# Recognition of a Glutathione S-Transferase Domain Protein by a Nanobody

A helical surface that mixes acidic, basic and nonpolar side chains poses a chemical dilemma: a partner must cover the greasy parts without leaving charges buried and unpaired. The target here, a glutathione S-transferase C-terminal domain-containing protein from a Verrucomicrobiota bacterium, presented such a surface to a nanobody (VHH). All structures and binding outcomes below were predictions, unsupported by experimental measurement.

Target sequence: MQSILWRFLESEVEGYGFKLNDIYWQELVPKSEWWAFMRHKERKFGRGCLGLWREQQPQLLEGLARSLLPFEEMLTGHAFLLGERPRFVDFDLHGMLGNFLYSGHYALPAAHCKLKDWHVRMGGVKPVRSQ

Starting nanobody: QVQLVESGGGSVQAGGSLRLSCAASGYTYSIKIMGWFRQAPGKEREGVAALKKRTGRTYYADSVKGRFTVSLDNAKNTVYLQMNSLKPEDTALYYCAAGDYFGPGGSWVDAMDYWGQGTQVTVSA

Residues were numbered sequentially along each chain, not by an antibody scheme. Each round tested one nanobody mutation against the incumbent, the best design so far.

## Round 1: R54L

Arg54 in CDR2, which hydrogen-bonded to target Asn99 and lay against it, became leucine. Predicted affinity increased greatly, and the variant became the incumbent.

Leu54 still touched Asn99, without the hydrogen bond. Binder Arg57 gained a salt bridge to target Glu10, while target Lys44 exchanged its bridge with binder Asp100 for a hydrogen bond to the backbone of binder Ala111. A compact nonpolar side chain may have been cheaper to bury here than a charge.

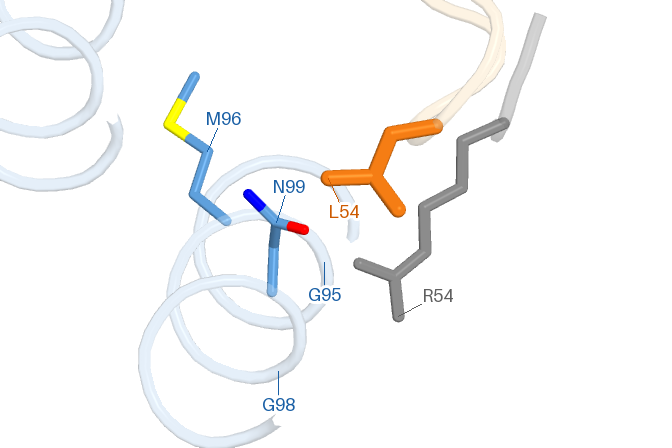
R54L, with the old side chain gray, the new one orange, and target Gly95, Met96 and Asn99 blue. Each close-up shows one of several predicted models, with close polar atoms joined by dashes; the text counts only contacts that most of the models share.

## Round 2: T55K

Lysine replaced CDR2 Thr55, which hydrogen-bonded to target Asp92 and touched Gly95. The variant was far less likely to bind, by the model, and was dropped.

No reliable complex emerged. Despite the nearby acid, lysine was perhaps too long for this close approach to the helix.

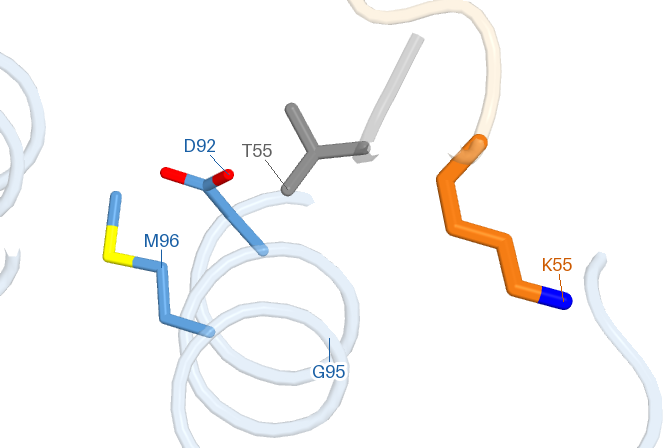
T55K beside target Asp92, Gly95 and Met96.

## Round 3: Y59L

Tyr59 in CDR2, a hydrogen-bond partner of target Glu10, was changed to leucine. This was predicted to be very harmful, so tyrosine stayed.

Leu59 touched target Trp6 instead. Although binder Asp100 regained its bridge to target Lys44, binder Lys52 and Arg57 lost theirs to target Glu14 and Glu10, respectively. The tyrosine may have organized this polar network.

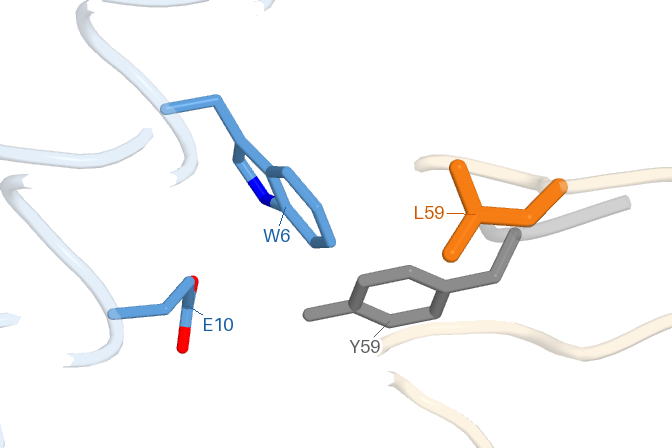
Y59L with target Trp6 and Glu10.

## Round 4: Y101R

CDR3 Tyr101, which rested on target Glu14 and Phe18 and hydrogen-bonded to Asn99, became arginine. Predicted affinity decreased sharply, and the incumbent stood.

The nanobody could not be placed with confidence. A flexible cation probably made a poor substitute for a ring beside Phe18.

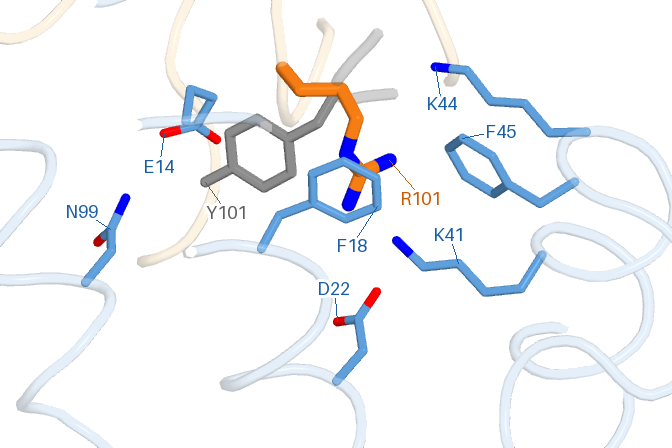
Y101R among target Glu14, Phe18, Lys41, Lys44 and Asn99.

## Round 5: Y101N

The same Tyr101, spanning target Glu14, Phe18 and Asn99, next became asparagine. By the model, this variant was less likely to bind, and it was set aside.

Asn101 touched Phe18 and hydrogen-bonded to Glu14 and, through its backbone, to target Lys44. CDR1 gained hydrogen bonds but lost packing on target Phe37 and His40. Together, the replacements at position 101 suggested that polar groups could not make up for aromatic surface.

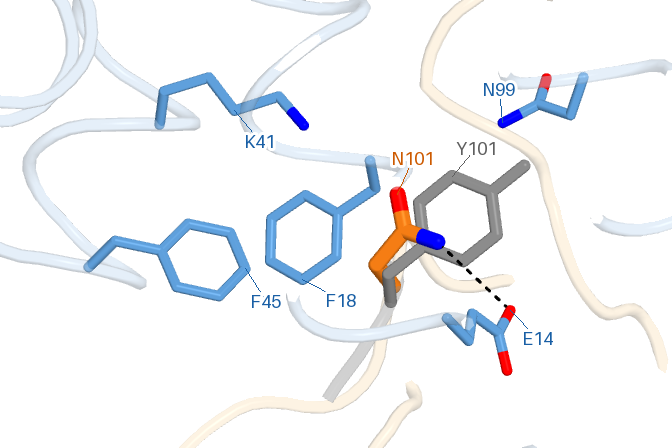
Y101N near target Glu14, Phe18 and Asn99.

## Round 6: T58K

CDR2 Thr58, which only grazed target Gln131, was mutated to lysine. The mutation was predicted to be harmful and was not kept.

Lys58 found no lasting partner, and CDR3 lost hydrogen bonds to target Asn99 and Lys44. The local contacts did not explain these distant losses.

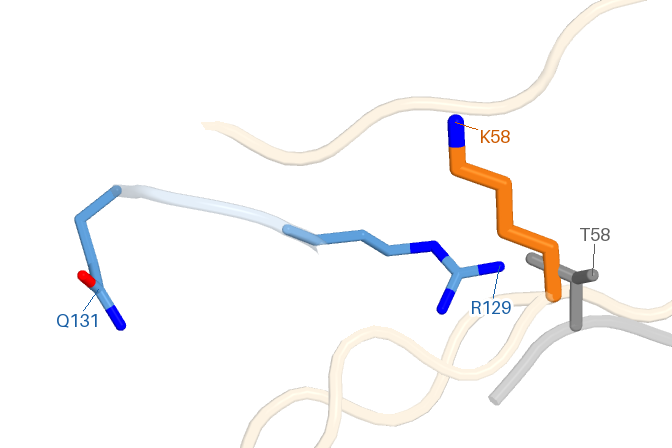
T58K beside target Arg129 and Gln131.

## Round 7: D113G

Glycine replaced CDR3 Asp113, which lay against target His40 and formed a salt bridge with Lys44. Binding became much less likely, by the model, and aspartate was retained.

No dependable binding mode was found. Loss of the charge pair, a looser loop, or both could have been responsible.

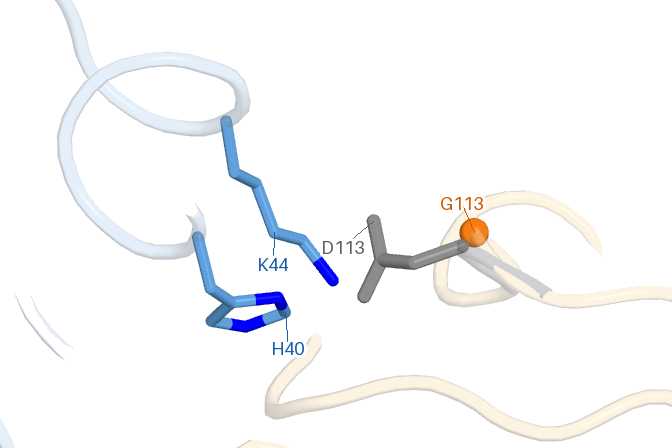
D113G laid onto the earlier design's pose, with target His40 and Lys44.

## Round 8: Y59R

Binder Tyr59, still hydrogen-bonded to target Glu10, was changed to arginine. A large decrease in predicted affinity left the incumbent in place.

The complex had no well-defined arrangement. As with leucine, losing the phenol may have upset the network around Glu10, which binder Lys52 and Arg57 already supplied with positive charge.

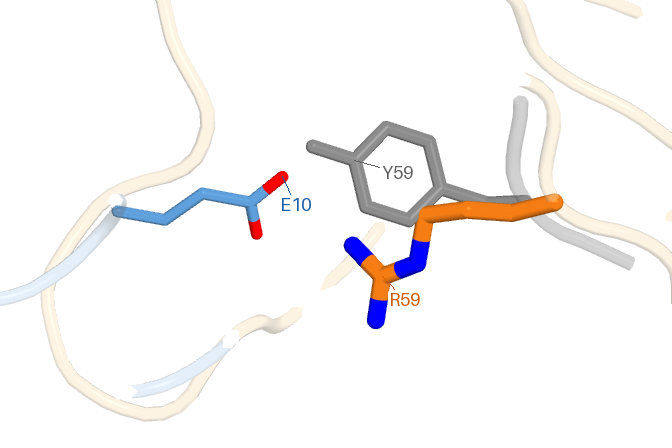
Y59R with target Glu10.

## Round 9: Y29V

Tyr29 in CDR1 covered target Leu28, Val29 and Phe37 before its replacement by valine. The mutation was predicted to be severely harmful and was discarded.

The variant's placement was uncertain. Valine, though hydrophobic, was probably too short to span this nonpolar patch.

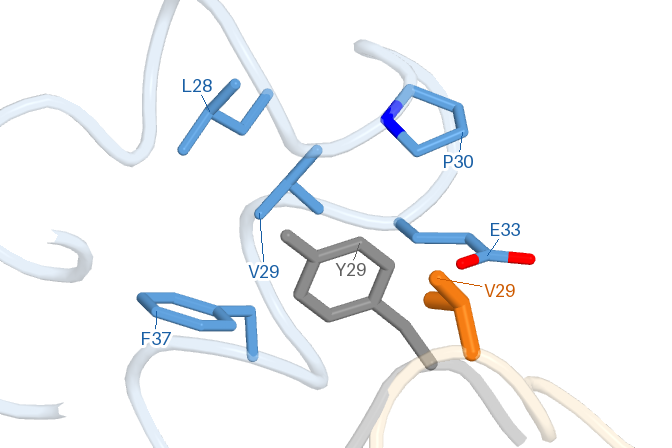
Y29V superimposed on the earlier design's pose, near target Leu28, Val29 and Phe37.

## Round 10: D100S

Serine replaced CDR3 Asp100, which formed a salt bridge with target Lys41, hydrogen-bonded to His40 and contacted Lys44. Predicted affinity decreased steeply, so the incumbent remained.

No convincing complex resulted. A neutral hydroxyl presumably could not complement this basic cluster as a carboxylate did.

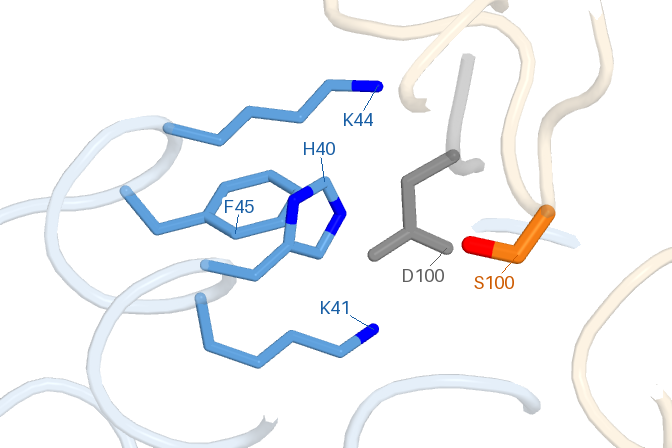
D100S among target His40, Lys41, Lys44 and Phe45.

## Round 11: Y27V

CDR1 Tyr27, lying across target Glu33, Ala36, Phe37 and His40, became valine. The model rated this variant less likely to bind, and tyrosine was kept.

Val27 reached only Glu33. Binder Tyr29 gained a hydrogen bond to target Asn21, while Tyr101 of CDR3 lost its bond to target Asn99. Reduced coverage of the helix was the likely cost.

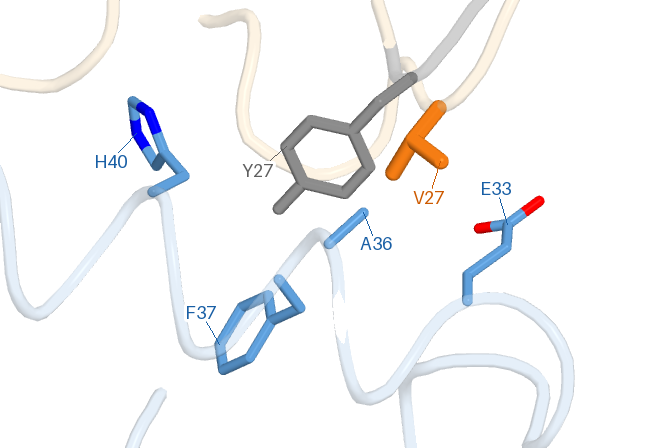
Y27V with target Glu33, Ala36, Phe37 and His40.

## Round 12: K32Y

Lys32 in CDR1, which had no persistent target contact, was changed to tyrosine. This was predicted to be helpful, and it joined R54L in the incumbent.

Tyr32 settled against target Glu14 and Phe18 and hydrogen-bonded to Asn99. Binder Tyr29 gained a hydrogen bond to target Asp22, although binder Tyr27 and Ser30 left target His40. The ring apparently turned an idle position into useful contact surface.

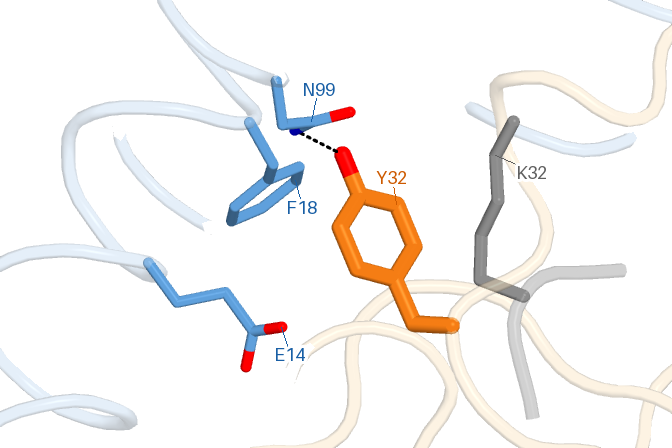
K32Y beside target Glu14, Phe18 and Asn99.

## Round 13: Y114F

Phenylalanine replaced CDR3 Tyr114, which both touched and hydrogen-bonded to target His40. The mutation was predicted to be harmless but brought no clear gain, so the incumbent was unchanged.

Phe114 preserved the packing without the hydrogen bond, suggesting that the hydroxyl contributed little.

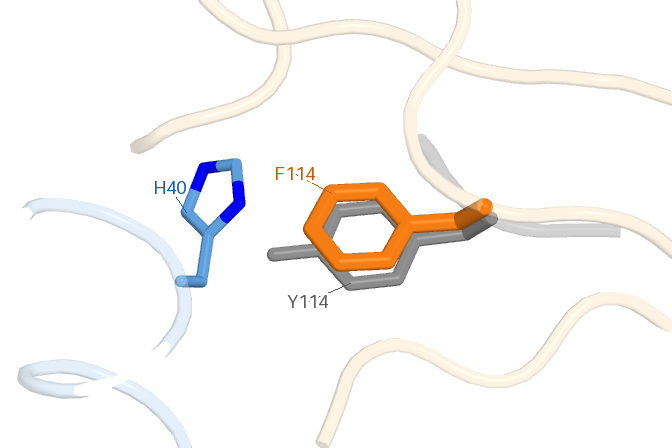
Y114F with target His40.

## Round 14: R57Y

CDR2 Arg57, which leaned on target Trp6 and paired with Glu10, became tyrosine. Predicted affinity decreased greatly, and arginine stayed.

Tyr57 contacted target Phe88 instead, while binder Leu54 and Pro104 lost some packing. The new aromatic contact seemingly could not repay the loss of the salt bridge and the contact with Trp6.

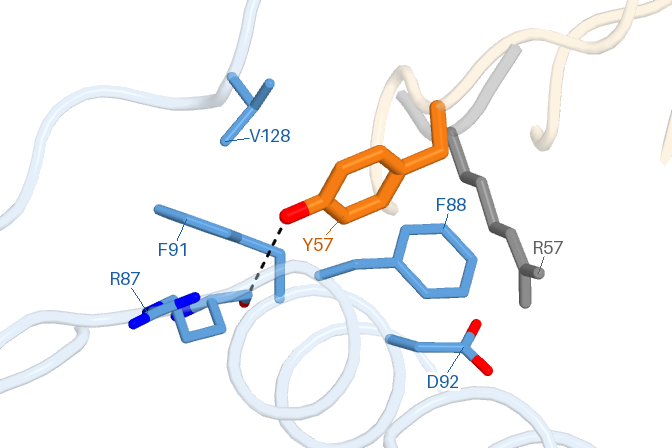
R57Y, with the old binder laid onto the new pose, near target Arg87, Phe88, Phe91 and Asp92.

## Round 15: G56S

Serine replaced CDR2 Gly56, whose backbone hydrogen-bonded to target Ser130. The variant was more likely to bind, by the model, and became the incumbent.

Ser56 instead touched target Phe88 and hydrogen-bonded to Asp92 through both backbone and side chain. A small hydroxyl donor probably suited that carboxylate without crowding it.

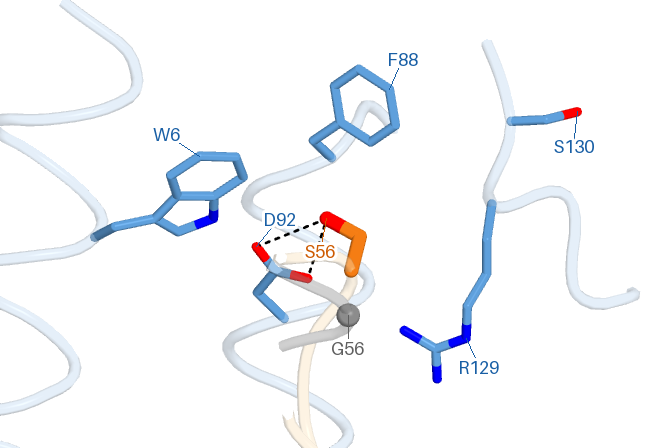
G56S among target Trp6, Phe88, Asp92 and Ser130.

## Round 16: D113N

Binder Asp113, still touching target His40 and paired with Lys44, became asparagine. This was predicted to be highly harmful and was rejected.

No trustworthy pose was obtained. Because asparagine preserved aspartate's approximate shape, this result and that of D113G pointed to negative charge as the important property.

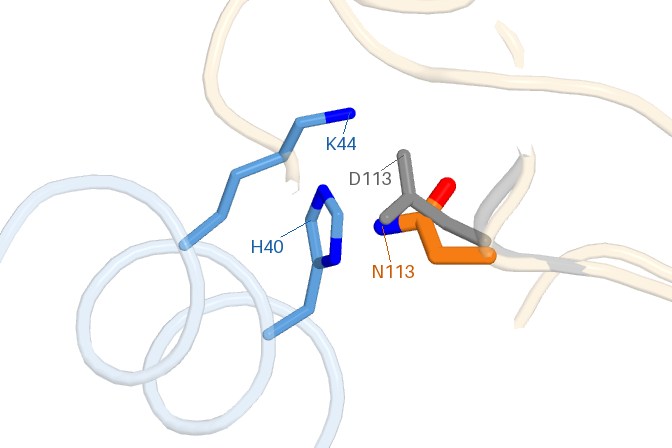
D113N placed on the earlier design's pose, beside target His40 and Lys44.

## The resulting design

The best design overall carried K32Y/R54L/G56S. Its modelled interface was confident, and its predicted affinity had increased greatly over the start.

Final nanobody: QVQLVESGGGSVQAGGSLRLSCAASGYTYSIYIMGWFRQAPGKEREGVAALKKLTSRTYYADSVKGRFTVSLDNAKNTVYLQMNSLKPEDTALYYCAAGDYFGPGGSWVDAMDYWGQGTQVTVSA

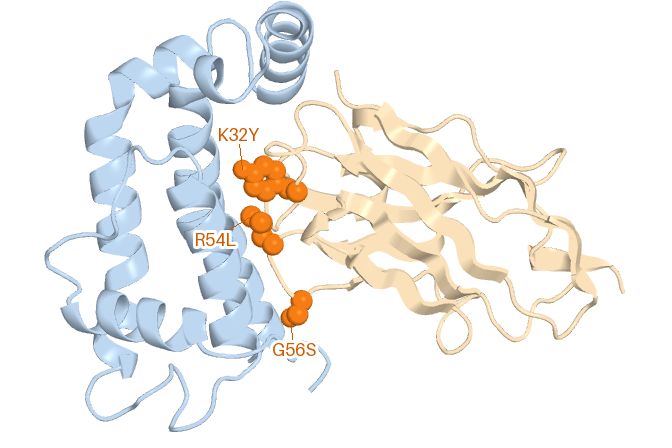
The final complex, with the target pale blue, the binder pale orange and the mutated side chains as orange spheres.

## What the predictions favored

The predictions favored matching each patch of the target separately. Its basic His40, Lys41 and Lys44 cluster called for carboxylates at binder positions 100 and 113. Its acidic Glu10 and Glu14 were met by binder Lys52 and Arg57, although Lys52 was never varied. Tyrosine was preferred at binder position 59, even though it showed no direct contact in the final complex.

Broad aromatic side chains suited binder positions 27 and 29, over target Phe37, and positions 32 and 101, around target Phe18. Binder position 114 accepted either tyrosine or phenylalanine. Along the target stretch from Phe88 to Asn99, the model preferred compact, neutral CDR2 residues: Leu54, Thr55 and the hydrogen-bonding Ser56.

The changes to avoid, by these predictions, were neutralizing the CDR3 aspartates at 100 and 113, removing interface rings, trading Arg57 for tyrosine, and adding long cations at binder positions 55, 58, 59 or 101, even where a target acid lay nearby.